The target was the PIN-like domain protein VapC45, and the sequence used here may represent just one of its domains. The site in question was a patch of helix and loop where acidic and polar side chains lay among a few hydrophobic ones.

Target sequence: MIIGFDYWQVLSHYPDEISTLEAALFQDHETHFISAVGNSRRGSVTAEVLKIIPEFDPENVHEVVFKHARESPELKLAKCKELGITMFFDDRTDVVDLLNQNGVLAFRVPRKKRGQSDIDAERK

Starting binder, a helical miniprotein of 81 residues: GAEKLKEELLKIAGDNKNLRKLIKRIKRDADDAKKLEKLINAIKKEKDIAEAVKLVEKSGFSERVRGMLGRFVIMYHPATQ

This is the structural model for those sequences.
Amino acid sequence: MIIGFDYWQVLSHYPDEISTLEAALFQDHETHFISAVGNSRRGSVTAEVLKIIPEFDPENVHEVVFKHARESPELKLAKCKELGITMFFDDRTDVVDLLNQNGVLAFRVPRKKRGQSDIDAERK
Amino acid sequence: GAEKLKEELLKIAGDNKNLRKLIKRIKRDADDAKKLEKLINAIKKEKDIAEAVKLVEKSGFSERVRGMLGRFVIMYHPATQ
């Protein structure tokens, strides 16, 4: 299987849980991180993933660049299809619903308050 | 040297895609090929996973390289197969 994780509100807010799950899945599966980012934040997600999982392959961290935040669900779906991802973890209901409607088994991660307002403002 | 070690590790990995990619990244990112070769050879001789993990932790490689080597030990060790 090829399995994907969002960064914001997923690895960023559940670093121990998600890193443990990713490590267990890596033994038999391919794992990726996908994050939707505005153009001004390119590269920042890869650095953040490596702070939490230093051994992670940076080539498996994918930043999908949006012009408008509403594009994020479709951009994530397109990346999942490109990579052959069949399972994905995301905090956004609109992303999870779109993925489940399009052949990707998606799980919703509960949002946590850990600088949430600043993070949400930057994710547009 | 380094090319022979890569070929040996890839033979161990066989058709395991993740293990093959991991080996290539370890070879690329480890800054001392002779130190890496000695460590891999010591790990291969070690039957106890806990002792193999200790060898990785005491190796002096970066945190990222040690993390990759830790994944290699868990996936490679015969007692876990």

All structures and outcomes below were computed, and none was confirmed by experiment. Each round made substitutions in the binder and compared the variant with the running best. At first this was the starting design, which had no reliably predicted position on the target, so its residues had no assignable contacts.

Round 1 removed three arginines, with R25Q and R28I in the binder's helix 2 and R71L in helix 5. The variant underperformed the start in silico. It still had no dependable placement, so contacts could not explain the decline.

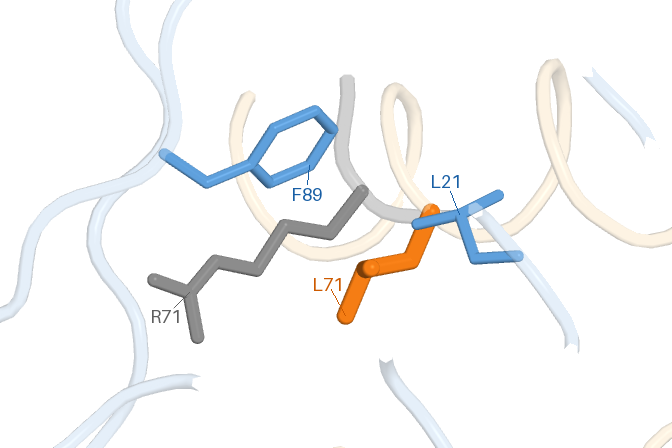
R71L near target Leu21 and Phe89, old binder overlaid on the new pose, with the old side chain gray, the new one orange and target residues blue, as in all close-ups. Throughout, dashed lines are the polar contacts of just the one model drawn; the discussion ignores those that don't recur across predictions.

Round 2 put hydrophobic side chains on the same two helices through R25L and M68F. Predicted affinity was lower. Adding nonpolar surface at these positions did not produce a defined interface.

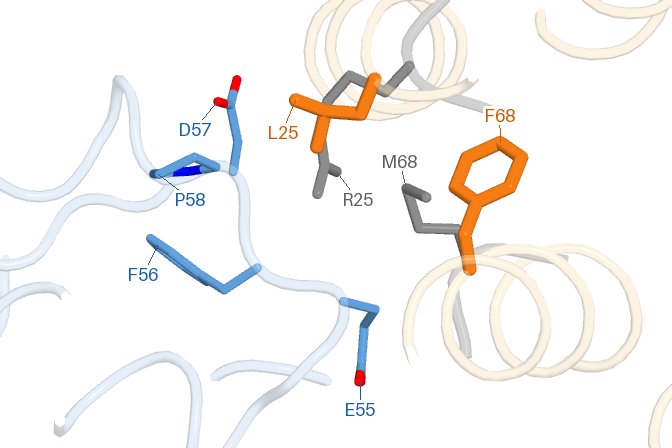
R25L and M68F with target Glu55, Phe56, Asp57 and Pro58.

In round 3, R25I came with two charge reversals in helix 5, E63K and R71E. The combination was expected to hurt, and the binder's position remained uncertain.

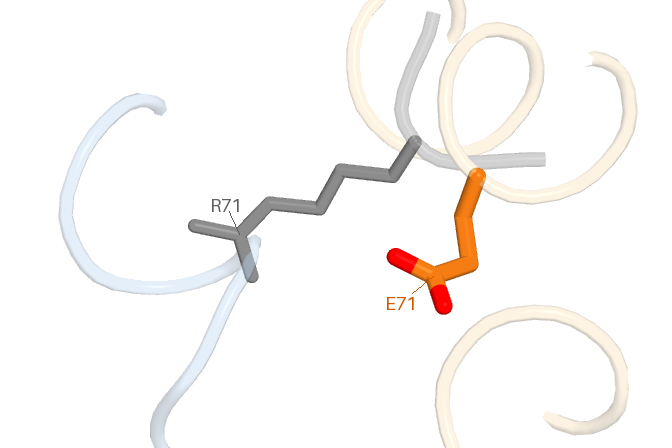
R71E, old binder overlaid on the new pose, with no target residue close enough to draw.

Round 4 tried R64Y and M68N, exchanging a positive charge for an aromatic ring and a hydrophobic chain for a small amide, one turn apart in helix 5. The pair was predicted to weaken binding. No trustworthy complex emerged to show why.

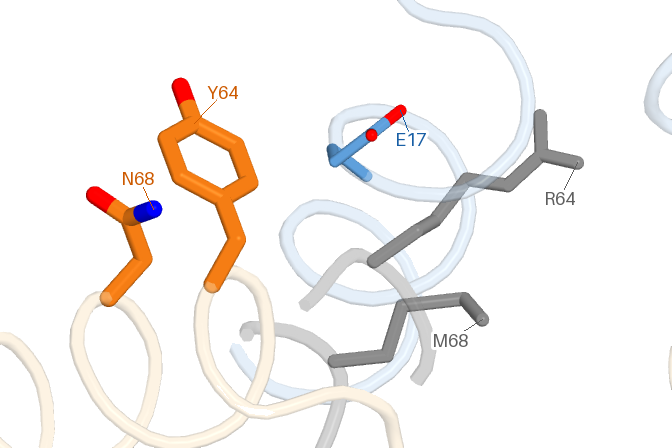
R64Y and M68N near target Glu17, old binder overlaid on the new pose.

Round 5 altered two neighbors early in helix 2, with K17H and N18Q. Although both positions stayed polar, the variant underperformed in silico, and its docking was unresolved.

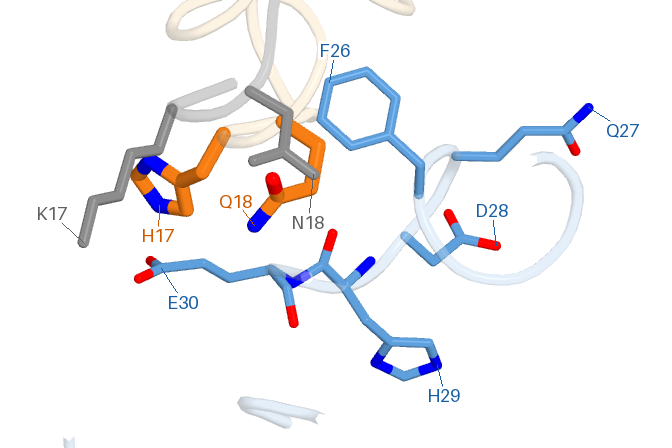
N18Q and K17H beside the target stretch from Phe26 to Glu30.

Round 6 combined E63D, R71L and I74V in helix 5, shortening an acid, removing a positive charge and trimming a branched side chain. Predicted affinity fell, again without a credible pose to interpret.

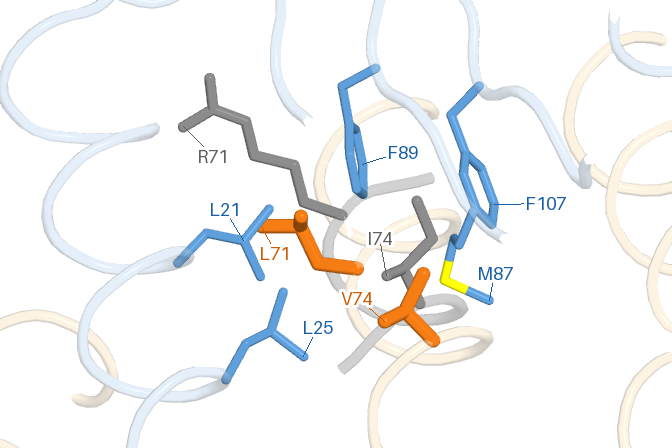
R71L and I74V near target Leu21, Leu25, Met87, Phe89 and Phe107, old binder overlaid on the new pose.

Round 7 paired L22S, which made a hydrophobic position in helix 2 small and polar, with the reversal R71E. These substitutions were expected to hurt. The model still could not place the binder with confidence.

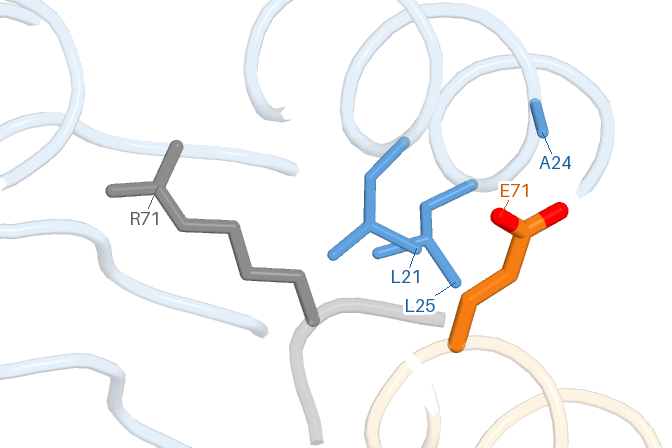
R71E near target Leu21, Ala24 and Leu25, old binder overlaid on the new pose.

Round 8 introduced K21P in helix 2, along with E63K and G67M in helix 5. The set was predicted to weaken binding. Proline lacks the backbone NH that helices use for hydrogen bonding, but with no settled pose, any blame on it was conjecture.

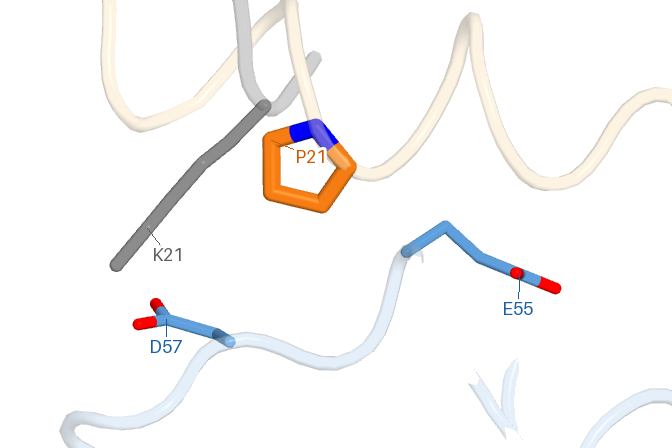
K21P with target Glu55 and Asp57, old binder overlaid on the new pose.

Round 9 made R25L together with G67E, which added an acid where helix 5 had no side chain. Predicted affinity was lower than that of the start, and no contacts could be assigned.

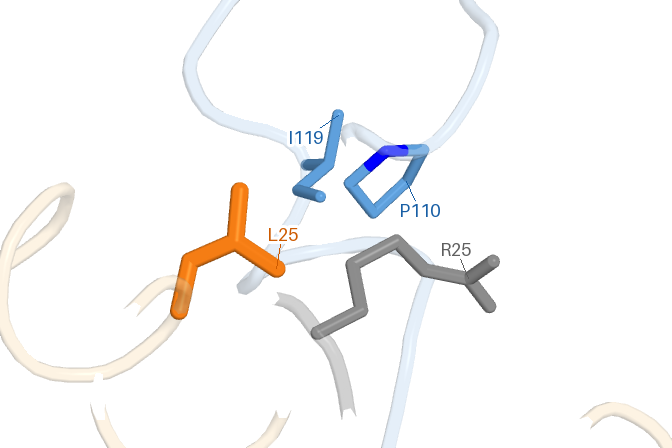
R25L near target Pro110 and Ile119, old binder overlaid on the new pose.

Round 10 lengthened an amide with N18Q and swapped an arginine for a shorter, mostly neutral ring with R71H. This variant underperformed in silico and found no definite site. The starting design remained the running best.

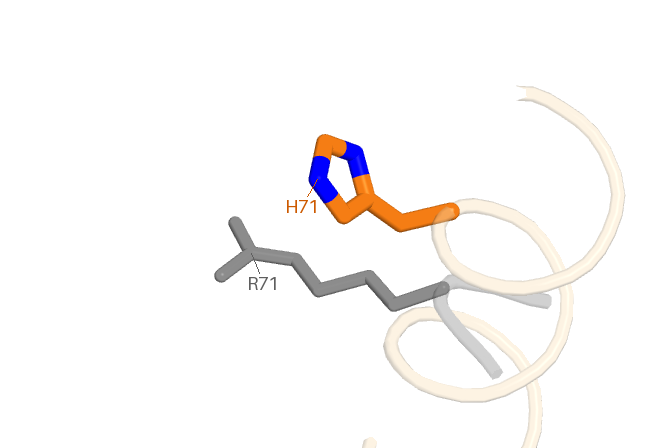
R71H, old binder overlaid on the new pose, with no target residue within drawing range.

Round 11 brought R25M in helix 2 and P78K at the far end of helix 5, where neither old residue had known contacts. Predicted affinity was much higher, and the variant became the running best. The binder now had a well-defined position. Its Met25 lay against the target's Asp57, and its Lys78 formed a salt bridge with the target's Asp28.

The lysine plausibly supplied a complementary charge, and removing proline may have steadied the helix end. Glutamine, leucine and isoleucine at position 25 had all appeared in losing variants, so simply losing the arginine seemed insufficient. Methionine's flexible, unbranched chain may have fitted better, or P78K may have done most of the work. The two were not tested apart.

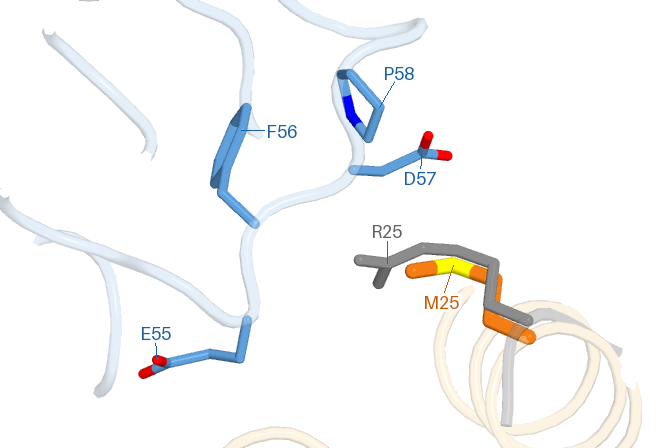
R25M with target Glu55, Phe56, Asp57 and Pro58.

Round 12 made R64K and I74Q in helix 5. The binder's Arg64 had hydrogen-bonded to the backbone of target Pro54 and Phe56 while resting on Pro54, and its Ile74 had only grazed target Gln27. The pair was predicted to weaken binding greatly. Gln74 kept that marginal contact, but Lys64 merely brushed target Pro54 and Glu55, and the hydrogen bonds were gone. Since the charge was conserved, the likely loss was geometric: arginine's broad guanidinium group can reach several backbone carbonyls at once, which lysine's single amino group does less readily.

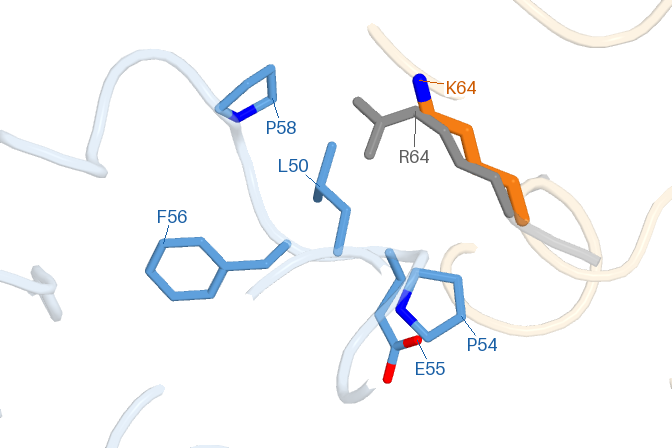
R64K with target Leu50, Pro54, Glu55, Phe56 and Pro58.

Round 13 combined I12A in helix 1, K27F in helix 2 and M68L in helix 5. Of the old residues, only Met68 had a steady contact, against target Glu55. The variant outperformed the running best in silico and replaced it, so all three substitutions were carried forward. Leu68 still lay against Glu55, while the binder's Ala12 and Phe27 made no consistent contact with the target. Elsewhere, binder Leu22 gained packing against target Phe26, and binder Arg64 against target Glu55. This suggested that the helices had seated more snugly, though no single substitution could be credited.

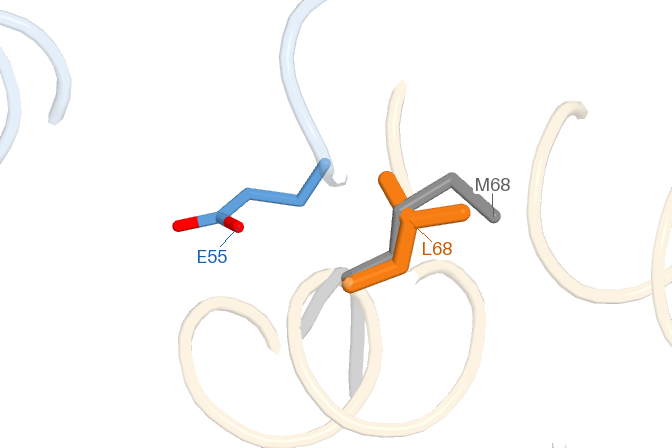
M68L with target Glu55.

Round 14 tried K21R, R64F and L68K. The binder's Lys21 had formed a salt bridge with target Asp57 and a hydrogen bond with Asn60. Arg64 had gripped the backbone of the same target loop, and Leu68 had leaned on its Glu55. Predicted affinity dropped sharply, and the binder no longer docked reliably. A phenylalanine side chain cannot donate arginine's hydrogen bonds, which made R64F a likely cause, but all three changes disturbed contacts with one loop.

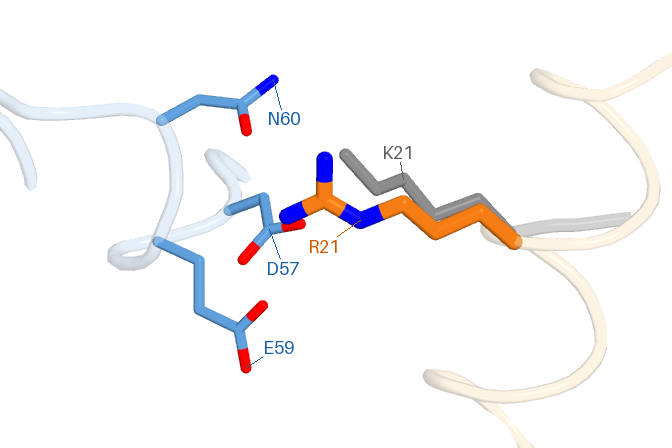
K21R with target Asp57, Glu59 and Asn60, variant overlaid on the earlier pose.

Round 15 made I49P in helix 4, with L68M and M75A in helix 5. The binder's Ile49 had no steady target contact, Leu68 touched target Glu55, and Met75 packed against target Phe26 and Gln27. The set was expected to hurt considerably. The restored Met68 still met Glu55, but Ala75 lost its hold on the target, and binder Arg64 stopped packing against Glu55. Alanine was probably too short to cover the aromatic ring that methionine had reached. Pro49 stayed out of the interface but may also have distorted its helix.

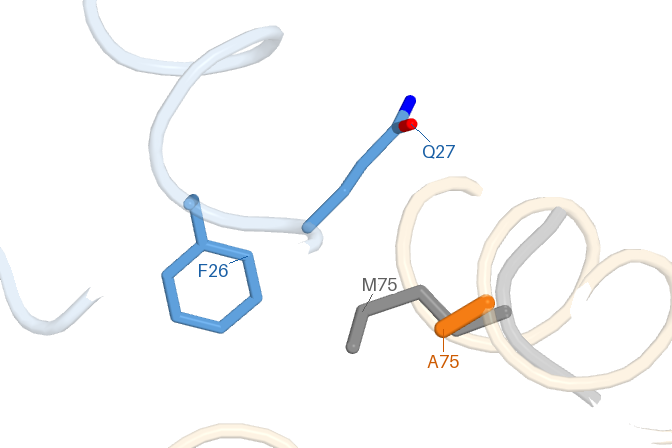
M75A with target Phe26 and Gln27.

Round 16 paired N18W with M75S. The binder's Asn18 had hydrogen-bonded to the backbone of target Phe26 and His29, and both it and Met75 had packed against Phe26. The variant badly underperformed in silico, and its placement became uncertain. Tryptophan was probably too bulky for the space a small amide had filled, while serine, like alanine, offered little surface for packing. Either change could have been responsible.

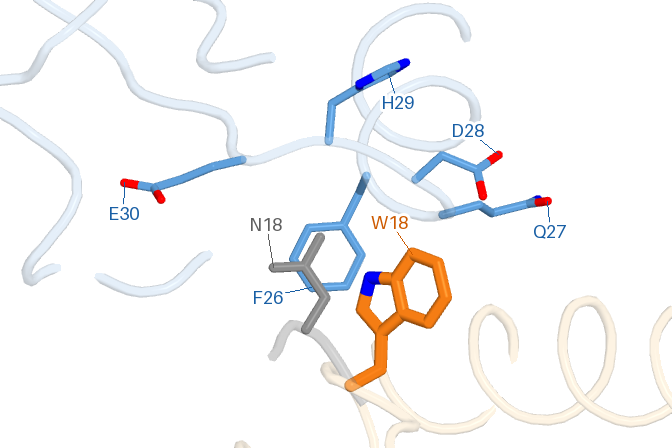
N18W beside the target stretch from Phe26 to Glu30, variant overlaid on the earlier pose.

Round 17 introduced L22F, R64E and K78A. The binder's Leu22 had rested on target Phe26, Arg64 had bonded to the backbone of target Pro54 and Phe56, and Lys78 had paired with target Asp28. Binding was predicted to be far weaker, and the defined pose disappeared. Glutamate at 64 would have faced backbone carbonyls and the acidic Glu55 of the target, and alanine at 78 could form no salt bridge. These likely penalties obscured any effect of the larger Phe22.

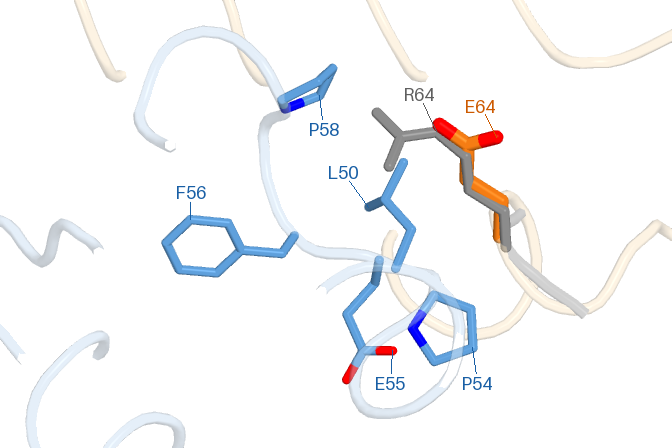
R64E with target Leu50, Pro54, Glu55, Phe56 and Pro58, variant overlaid on the earlier pose.

Round 18 combined two conservative substitutions, L22M and R64K. The binder's Leu22 had touched target Phe26, while Arg64 had added packing against target Pro54 and Glu55 to its backbone hydrogen bonds. Predicted affinity was lower, though by less than in round 12. Met22 preserved the Phe26 contact, and binder Lys21 gained packing against target Asp57, but Lys64 retained only the contact with Pro54. Once more the lost hydrogen bonds seemed the best explanation, consistent with the poor showing of every variant that replaced Arg64.

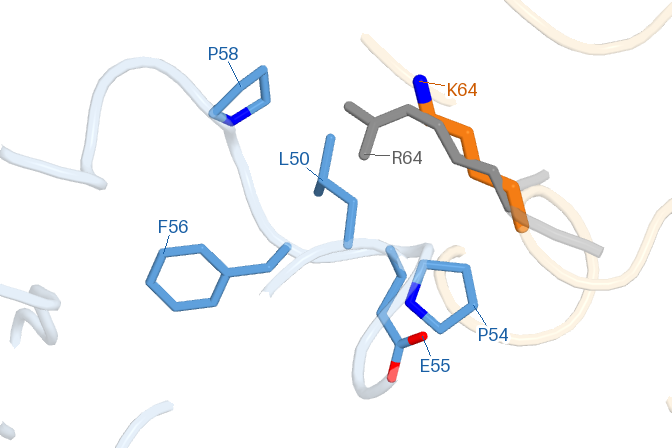
R64K with target Leu50, Pro54, Glu55, Phe56 and Pro58.

Round 19 made K21P, L68I and R71H. The binder's Lys21 had engaged target Asp57 and Asn60, and Leu68 had packed against target Glu55. Arg71 had formed salt bridges with target Glu22 and Glu55 while lying against Phe26 and Glu55. The substitutions were expected to hurt severely, and no reliable pose survived. Histidine probably lacked the length and charge to span two glutamates, while proline removed another positive charge and may have bent helix 2. The share due to isoleucine was unknown.

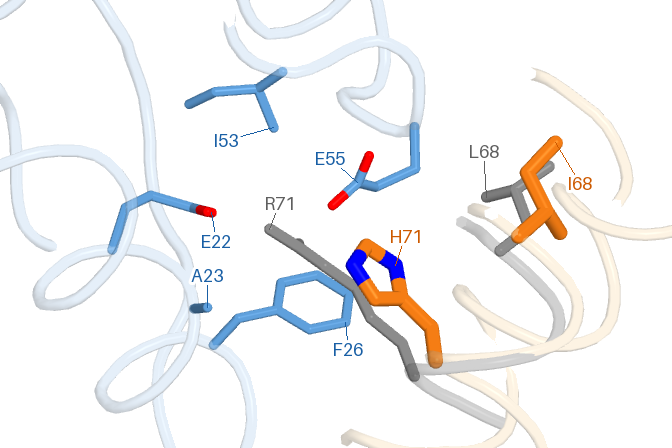
R71H and L68I with target Glu22, Ala23, Phe26, Ile53 and Glu55, variant overlaid on the earlier pose.

The best design overall came from round 13 and carried I12A, R25M, K27F, M68L and P78K. It far outperformed the start in silico and had a confidently predicted interface, formed by helices 2 and 5.

Final binder sequence: GAEKLKEELLKAAGDNKNLRKLIKMIFRDADDAKKLEKLINAIKKEKDIAEAVKLVEKSGFSERVRGLLGRFVIMYHKATQ

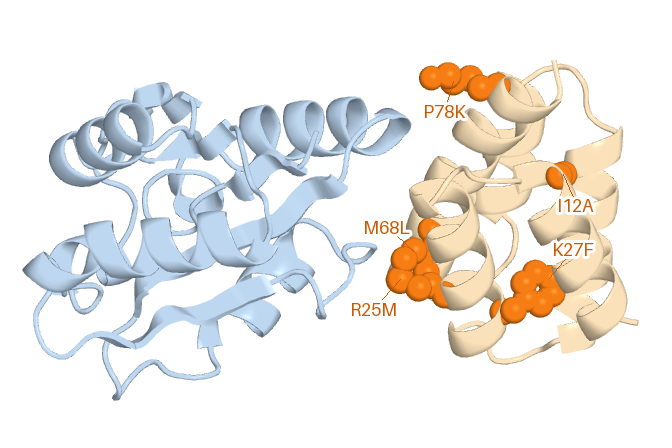
The final complex, with the target pale blue, the binder pale orange and side chains that differ from the start as orange spheres.

The predictions favored a binder that met this target's acids with long, positively charged side chains: Lys21 for target Asp57, Lys78 for target Asp28, and Arg71 between target Glu22 and Glu55. They also favored specific hydrogen-bond donors for the exposed backbone, with Arg64 at target Pro54 and Phe56, and the compact Asn18 at target Phe26 and His29. The preference for arginine at 64 was the best supported, since even lysine lost those bonds in both variants that carried it.

Around these polar contacts, the models favored medium-sized hydrophobic side chains, with binder Leu22 and Met75 against target Phe26, Leu68 against target Glu55 and Met25 against target Asp57. Binder Glu63 added packing on target Pro54. The changes to avoid were replacing Arg64 or Arg71, removing the charge at 21 or 78, shrinking Met75, enlarging Asn18 and putting proline within the helices. Because substitutions always came in groups, each of these preferences remained an inference from predicted structures.